Changing a minibinder against the S1 domain of exoribonuclease 2

The target is the S1 motif domain of exoribonuclease 2, an RNA-degrading enzyme, from Actinobacillus succinogenes.

Target sequence: KPEFQAEVQDCMRGGLRVQLLENGASVFVPASTIHPNKEEIQVNSDELAFYINGERRYKIGDIVNIQLTEVKEETRSLIGNLV

Starting binder, 94 residues: MNFDKLVSVEDIIKMLEELLKEAKEEGDKDLVEIAEMHLEHYRSKLKRGIKYITVQILLIMSPPPEVYVGLGYSKEAAEKFWKAIKKFVEEVLQ

A model of the two together, with the target as the first chain:
């Protein structure tokens, strides 16, 4: 399965929005694919950082690797997961 | 459908505030939490000077109901949230 480098551009408790470096496509990464327990997830109120168990795990500007998992043609949206 | 059309962040916030009010009146705690999460997100954007986003970005940041169900919210709340987003987008695109 191909992996893509992406930059984190938004964070919320529901997940991350990332942008692929190669073509600029926006991809949503659901929080449930990052960590299974929502009670252990925190997001800074200014959307700067995504925390798990009080540790900052991702922030705007971070480079991550993802795999695309779904294309939602109805809404022209992409969904992926961190690898 | 014109996913490149701009929508104002203020209008998104107003729609979410209405949804939140309805959720509180109905006692739907899960929908209250989902709406508040999105309100915090868009209020932060407005504070940072981001006044418009595309319909596409709104839809990306408003994932389908299985995302919130996967986080442990009720299916009913997740679907109500998604319906509100789709209704808002339809109104914007008319």
């Amino acid at each position: 399965k191909p992996e893509f480098q992406a930059e984190v551009q938004d964070c919320m408790r529901g997940g991350l929005r990332v942008q692929l470096l190669e073509n600029g496509a926006s991809v949503f990464v659901p929080a449930s694919t990052i960590h299974p327990n929502k009670e252990e997830i925190q997001v800074n109120s200014d959307e700067l950082a995504f925390y798990i168990n009080g540790e900052r795990r991702y922030k705007i500007g971070d480079i991550v690797n993802i795999q695309l998992t779904e294309v939602k043609e109805e809404t022209r949206s992409l969904i992926g997961n961190l690898v | 459908m014109n996913f490149d059309k701009l929508v104002s962040v203020e209008d998104i916030i107003k729609m979410l505030e209405e949804l939140l009010k309805e959720a509180k009146e109905e006692g739907d705690k899960d929908l209250v939490e989902i709406a508040e999460m999105h309100l915090e997100h868009y209020r932060s954007k407005l504070k940072r000077g981001i006044k418009y986003i595309t319909v596409q970005i709104l839809l990306i940041m408003s994932p389908p109901p299985e995302v919130y169900v996967g986080l442990g919210y009720s299916k009913e709340a997740a679907e109500k949230f998604w319906k509100a987003i789709k209704k808002f987008v339809e109104e914007v695109l008319q």

The target's site offers nonpolar side chains at Met12, Phe28, Pro30 and Ile79, among charged ones that include Asp10, Arg13, Arg17, Lys72 and Arg76. All structures and binding outcomes here are computed, and none is confirmed by measurement. Each mutant is made from the running best, initially the starting binder, and compared with it.

Do His41→Glu, Met61→Asp and Val67→Ser improve the fit? In the binder's helix 2, His41 touches target Asp10 and hydrogen-bonds to Glu47. Met61, in helix 3, lies against target Asp10, Met12, Arg17 and Phe28, and Val67, in helix 4, against target Pro30.

Result: No, predicted binding is about the same, and the starting binder stays. Asp61 forms a salt bridge with target Arg17, but both new acids sit near target Asp10, so attraction and repulsion may cancel.

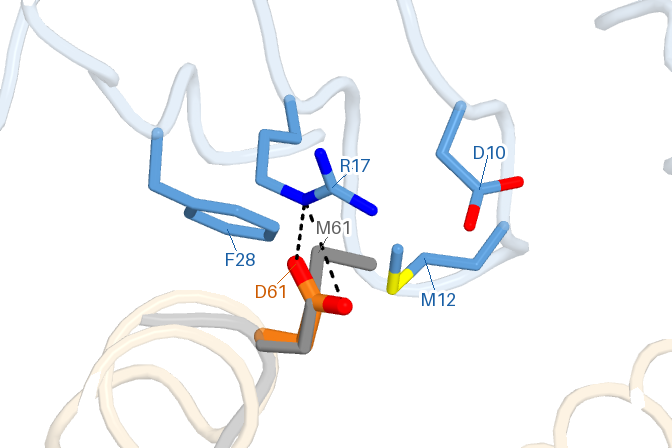
Met61→Asp beside target Asp10, Met12, Arg17 and Phe28, with the old side chain gray, the new one orange and target residues blue. Dashes in these pictures mark polar contacts in a single prediction; the text follows the consensus of the predictions, so the two can differ.

Keep, cut or indifferent on Glu66→Trp? This helix 4 glutamate forms a salt bridge with target Lys72 and lies near target Glu70.

Result: Cut; predicted binding is far worse. The mutant cannot be placed reliably on the target. Losing the salt bridge or adding a bulky ring could be responsible.

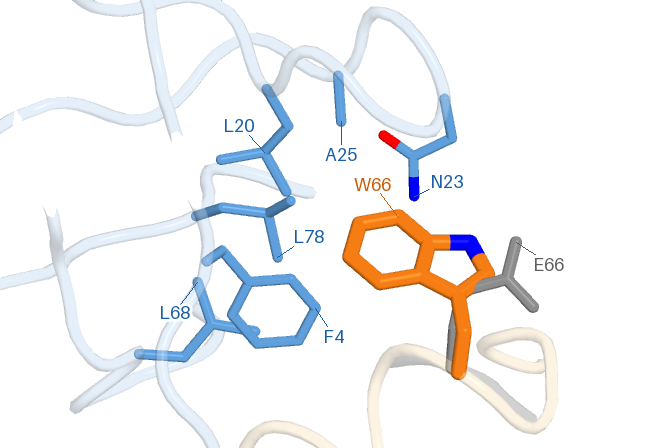
Glu66→Trp in an overlay of the two binders, with target Phe4, Leu20 and Leu78.

Would His41→Lys, Met61→Leu and Leu71→Asn alter binding? His41 and Met61 both touch target Asp10, while Leu71, in helix 4, rests on target Ala31, Ser32 and Lys38.

Result: Yes, the mutant is predicted to bind far more weakly and is dropped. Its position is uncertain, so contacts cannot show which change is to blame.

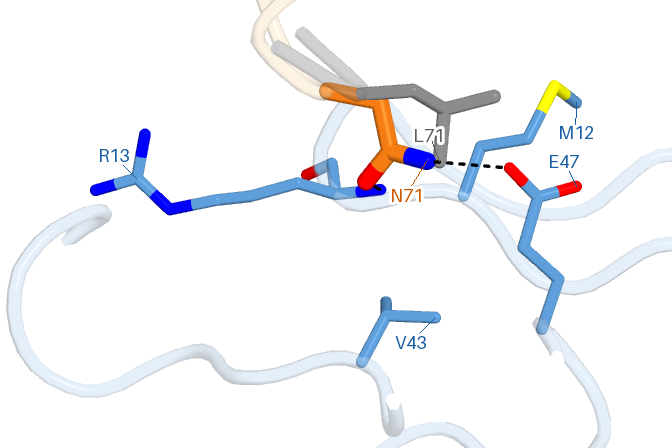
Leu71→Asn in overlay, with target Met12, Arg13, Val43 and Glu47.

What's the verdict on Phe3→Tyr, His41→Asn and Pro64→Tyr? Phe3, in a binder loop, touches target Thr75 and Arg76. His41 bonds to target Glu47, and Pro64, in the loop after helix 3, meets target Ile79.

Result: Unfavourable, with weaker predicted binding, so none is kept. No dependable bound structure emerges to explain the loss.

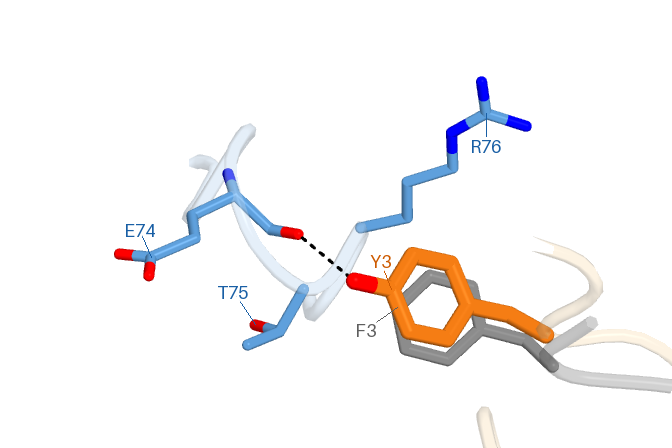
Phe3→Tyr beside target Glu74, Thr75 and Arg76.

Do Ser44→Lys and Pro64→Ile make the surfaces more complementary? Ser44, in helix 2, hydrogen-bonds to the backbone of target Asp46, and Pro64 contacts target Ile79.

Result: No, predicted binding worsens greatly, and both are dropped. The placement is again unreliable. Both mutants lacking Pro64 fare badly, hinting that its rigid ring shapes the loop, though neither isolates it.

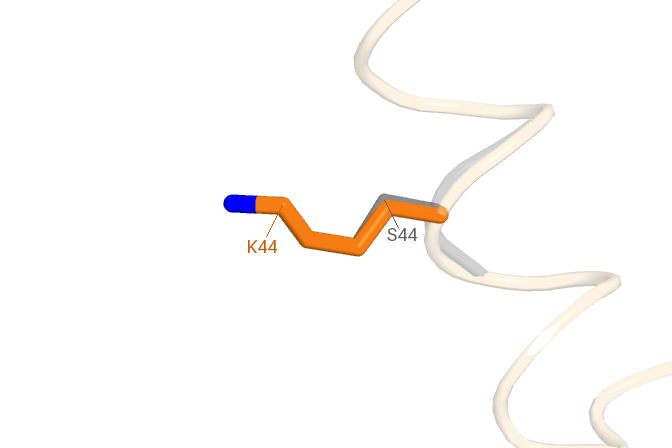
Ser44→Lys in an overlay of the two binders.

What's the call on Met61→Ile: keep, cut or indifferent? The methionine reaches across target Asp10, Met12, Arg17 and Phe28.

Result: Keep; predicted binding improves, making this the running best. Ile61 touches only target Arg17, while binder His41 gains contact with target Met12. These contacts do not readily explain the gain.

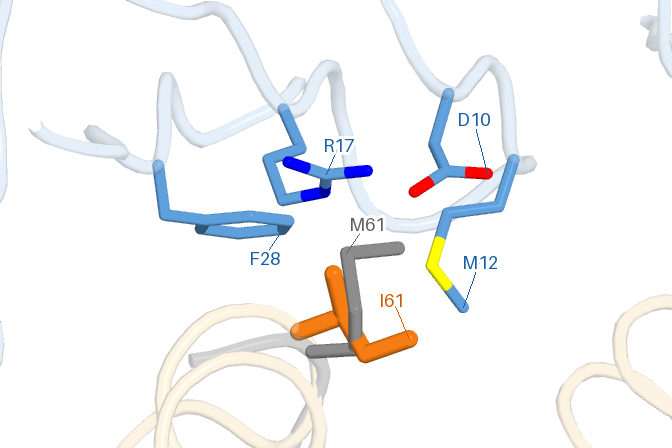
Met61→Ile beside target Asp10, Met12, Arg17 and Phe28.

Would Ile61→Met, Val67→Phe and Gly70→Ala make the binder bind any differently? Ile61 touches target Arg17, Val67 touches target Pro30, and Gly70, in helix 4, grazes target Ser32.

Result: Yes, more strongly in the prediction, and all three carry forward. Met61 recovers its earlier contacts, Phe67 spans target Pro30, Lys72 and Ile79, and Ala70 makes little contact. The larger ring plausibly covers this nonpolar patch better, and alanine may steady the helix, but their shares cannot be separated.

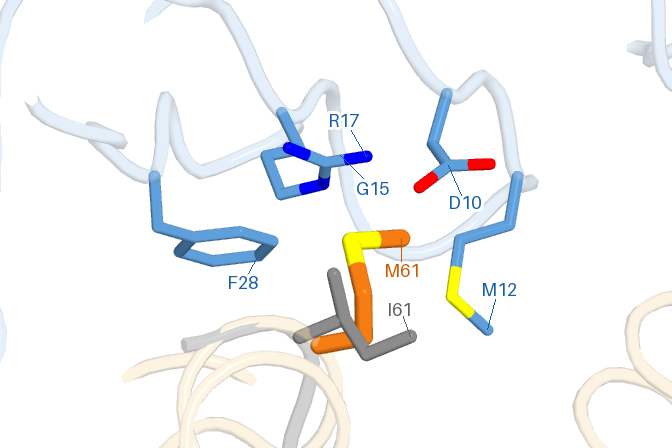
Ile61→Met beside target Asp10, Met12, Gly15, Arg17 and Phe28.

What's the verdict on Phe3→Asn, Leu59→Thr and Ala70→Leu? Phe3 rests on target Thr75 and Arg76, and Leu59, in helix 3, on the same threonine. Ala70 skims target Ser32 and Pro36.

Result: Unfavourable; modelled binding weakens, and the running best stands. Asn3 hardly reaches the target, and binder Gln56 loses its hydrogen bond to the backbone of target Arg76. Thinner nonpolar cover here may be the cause.

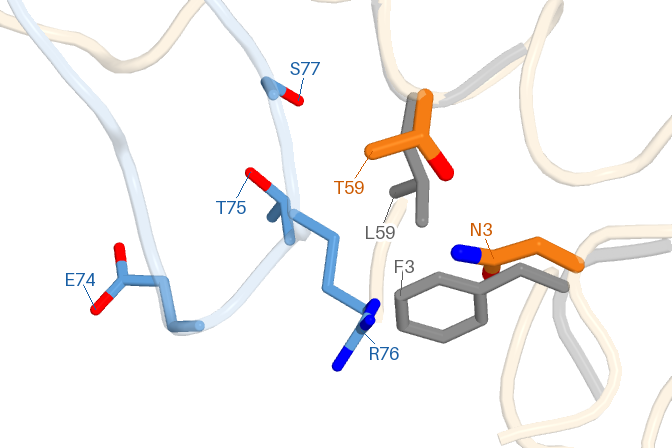
Phe3→Asn and Leu59→Thr beside target Glu74, Thr75, Arg76 and Ser77.

Does Ser44→Ala improve the fit? In the running best, this serine only brushes target Ser45.

Result: No, predicted binding is essentially unchanged, and serine stays. Alanine makes the same faint contact, suggesting that the hydroxyl contributes little.

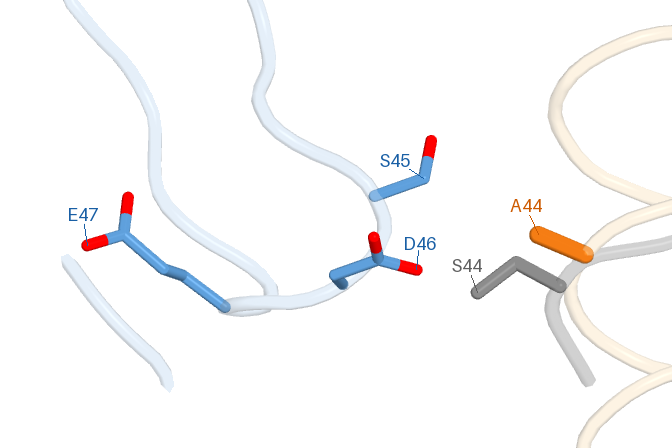
Ser44→Ala beside target Ser45, Asp46 and Glu47.

Keep, cut or indifferent on Glu40→Tyr? This helix 2 glutamate makes only glancing contact with target Val43 and Ser45.

Result: Cut; computed binding is much worse. No trustworthy placement emerges, and the glutamate's slight contacts do not explain so large a loss.

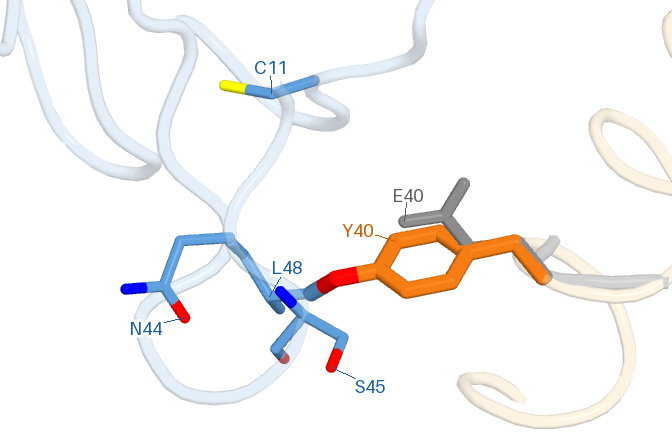
Glu40→Tyr in overlay, with target Cys11, Asn44, Ser45 and Leu48.

Would Pro63→Phe, Leu71→Tyr and Tyr73→Trp shift binding? The binder's loop residues Pro63 and Tyr73 touch target Phe28 and Lys38 respectively, and Leu71 meets target Ala31, Ser32 and Lys38.

Result: No, essentially no difference is predicted, and none is adopted. Tyr71 hydrogen-bonds to the target backbone at Ala31 and His35, Phe63 adds target Gly14, and Trp73 keeps target Lys38. Wider contact does not necessarily make a better design.

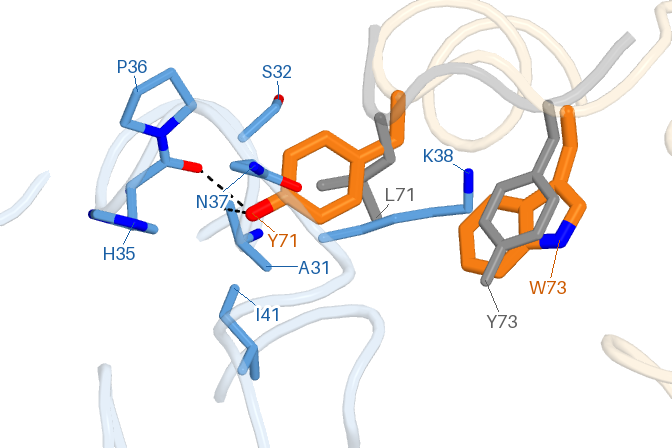
Leu71→Tyr and Tyr73→Trp beside target Ala31, Ser32, His35 and Lys38.

What's the verdict on Ser44→Ala with Ser62→Gly? Ser44 grazes target Ser45, and Ser62, in helix 3, has no consistent target contact.

Result: Favourable; predicted binding improves, and the pair joins the running best. Ala44 settles against target Ser45, binder Arg48 bonds to that serine's backbone, and binder Asp4 forms a salt bridge with target Arg76. Since Ser44→Ala alone is neutral, Gly62 seems to matter, by itself or with Ala44. It has no lasting target contact, but may ease the turn into the following loop.

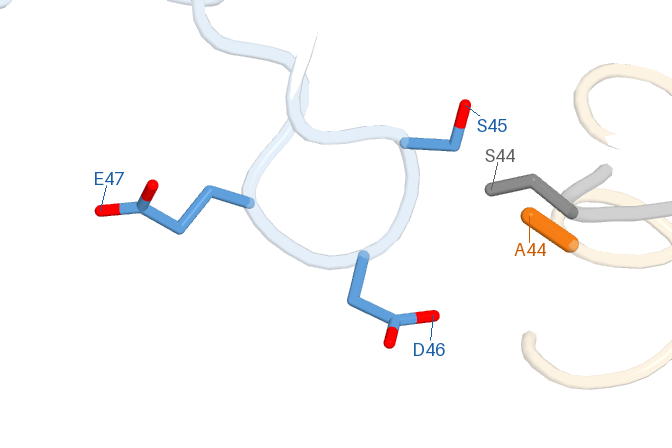
Ser44→Ala beside target Ser45, Asp46 and Glu47.

Do Gln56→Glu and Leu71→Trp improve complementarity? Gln56, in helix 3, bonds to the backbone of target Arg76, and Leu71 lies on target Ala31, Ser32 and Lys38.

Result: No, predicted binding is far weaker, and both are discarded. Glu56 pairs with target Arg76, while Trp71 extends to target Arg13, which loses a salt bridge with binder Glu33. The large ring may disturb that pairing, although it is not tested alone.

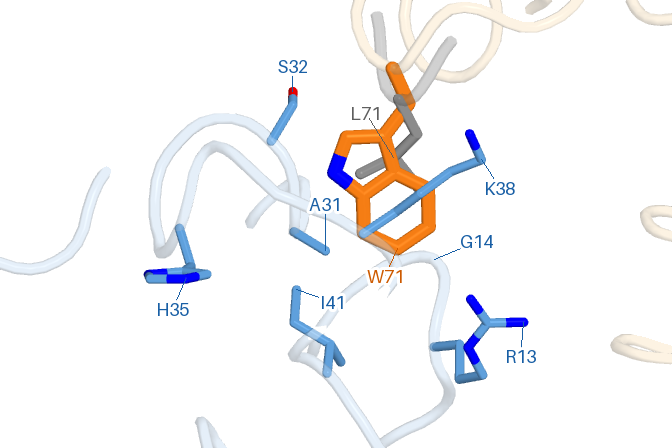
Leu71→Trp beside target Arg13, Gly14, Ala31, Ser32 and Lys38.

Keep, cut or indifferent on His41→Ile with Lys45→Leu? His41 now touches target Met12, and Lys45, a turn along helix 2, forms a salt bridge with target Asp10.

Result: Cut; modelled binding falls sharply. The binder has no reliable placement. One possible cost is leaving the target's aspartate facing nonpolar side chains in place of a positive partner.

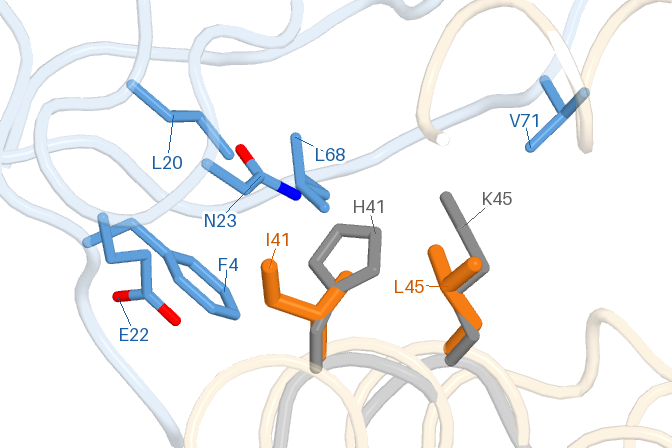
His41→Ile and Lys45→Leu in overlay, with target Phe4, Leu20, Glu22 and Asn23.

Would Gln56→Glu with Ile57→Trp bind any differently from the running best? Gln56 bonds to the backbone of target Arg76, and its neighbour Ile57 lies against target Arg17.

Result: No, predicted binding is about level, and neither is kept. Glu56 trades the backbone bond for a salt bridge with target Arg76, and Trp57 hydrogen-bonds to target Asp10. Tolerance of Glu56 here points to Trp71 in the earlier loss, unless Trp57 is compensating.

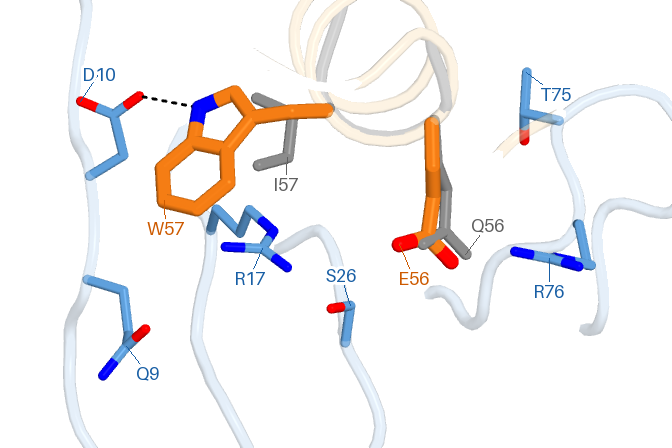
Gln56→Glu and Ile57→Trp beside target Asp10, Arg17, Thr75 and Arg76.

What's the verdict on Glu33→Gln and His38→Met, both in helix 2? Glu33 forms a salt bridge with target Arg13, and His38 contacts target Met12.

Result: Unfavourable, with weaker predicted binding, so both are dropped. Met38 still touches target Met12, but neutral Gln33 no longer pairs with target Arg13, making the lost charge the likelier cause.

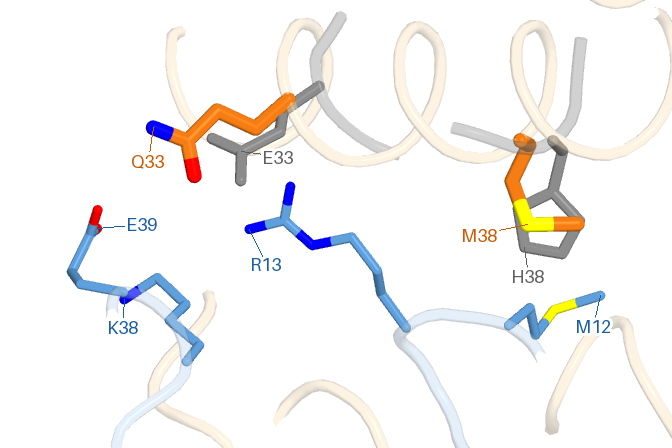
Glu33→Gln and His38→Met beside target Met12, Arg13, Lys38 and Glu39.

Do Asp4→Asn, Leu59→Thr and Ile60→Tyr improve the fit? Asp4 pairs with target Arg76, Leu59 touches target Thr75, and Ile60, in helix 3, sits against target Arg17, Phe28 and Ser77.

Result: No, computed binding is far worse, and none carries forward. The bound arrangement is uncertain. Lost charge, reduced nonpolar contact and crowding by tyrosine are all possible causes.

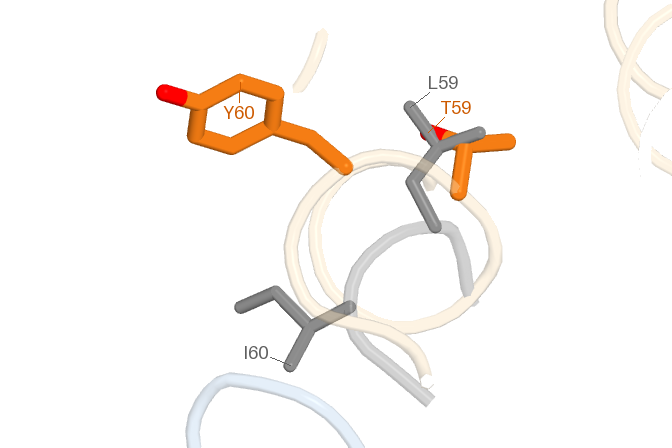
Ile60→Tyr and Leu59→Thr in an overlay of the two binders.

Keep, cut or indifferent on Glu33→Gln alone? Glutamine is similar in size to the glutamate that pairs with target Arg13, but uncharged.

Result: Cut; predicted binding is much weaker. Although the mutant cannot be placed with confidence, the loss supports a role for the salt bridge. The contacts do not explain why the loss is milder alongside His38→Met.

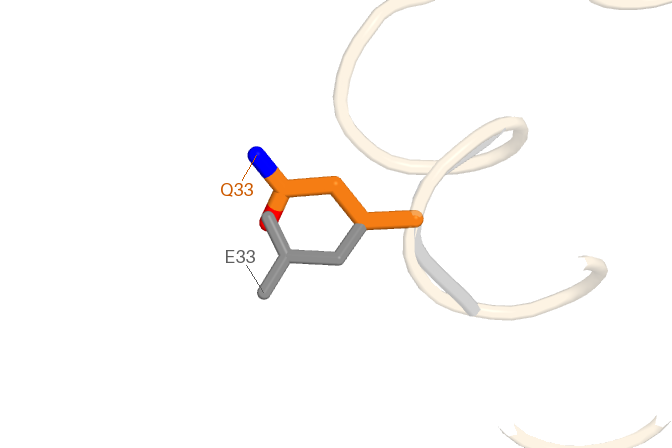
Glu33→Gln in an overlay of the two binders.

The overall best design carries Ser44→Ala, Ser62→Gly, Val67→Phe and Gly70→Ala, with position 61 back at methionine. It is predicted to bind far better than the start, and its interface is modelled with confidence.

Final sequence: MNFDKLVSVEDIIKMLEELLKEAKEEGDKDLVEIAEMHLEHYRAKLKRGIKYITVQILLIMGPPPEFYVALGYSKEAAEKFWKAIKKFVEEVLQ

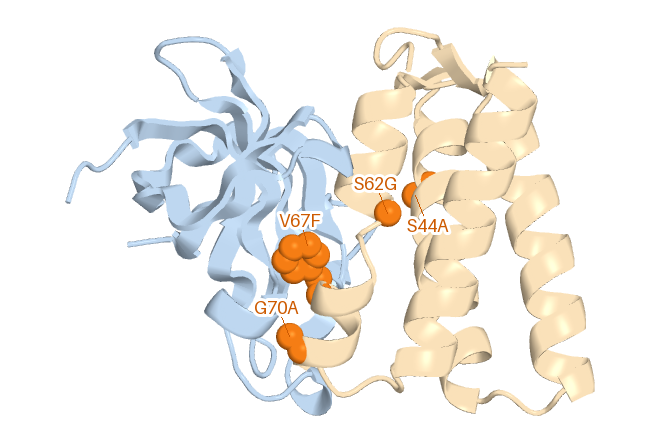
The whole final complex, with the target pale blue, the binder pale orange and side chains that differ from the start as orange spheres.

The predictions favour a nonpolar centre, with binder Ile60 and Met61 against target Arg17 and Phe28, and Phe67 across target Phe28, Pro30 and Ile79. Isoleucine also serves at position 61. On the flanks, Phe3 and Leu59 cover target Thr75, and Leu71 covers target Ala31 and Ser32. Small residues at binder positions 44 and 62 are favoured together.

Around this centre, the predictions favour matched charges. The best supported is binder Glu33 with target Arg13, followed by binder Glu66 with target Lys72. Binder Lys45 and Asp4 pair with target Asp10 and Arg76 respectively, though neither is tested alone.

The predictions argue against neutralising binder Glu33, or placing tyrosine at 40 or tryptophan at 66. Less certainly, because other changes come with them, they argue against replacing Pro64, putting tryptophan at 71, or putting small polar side chains at 3 and 59.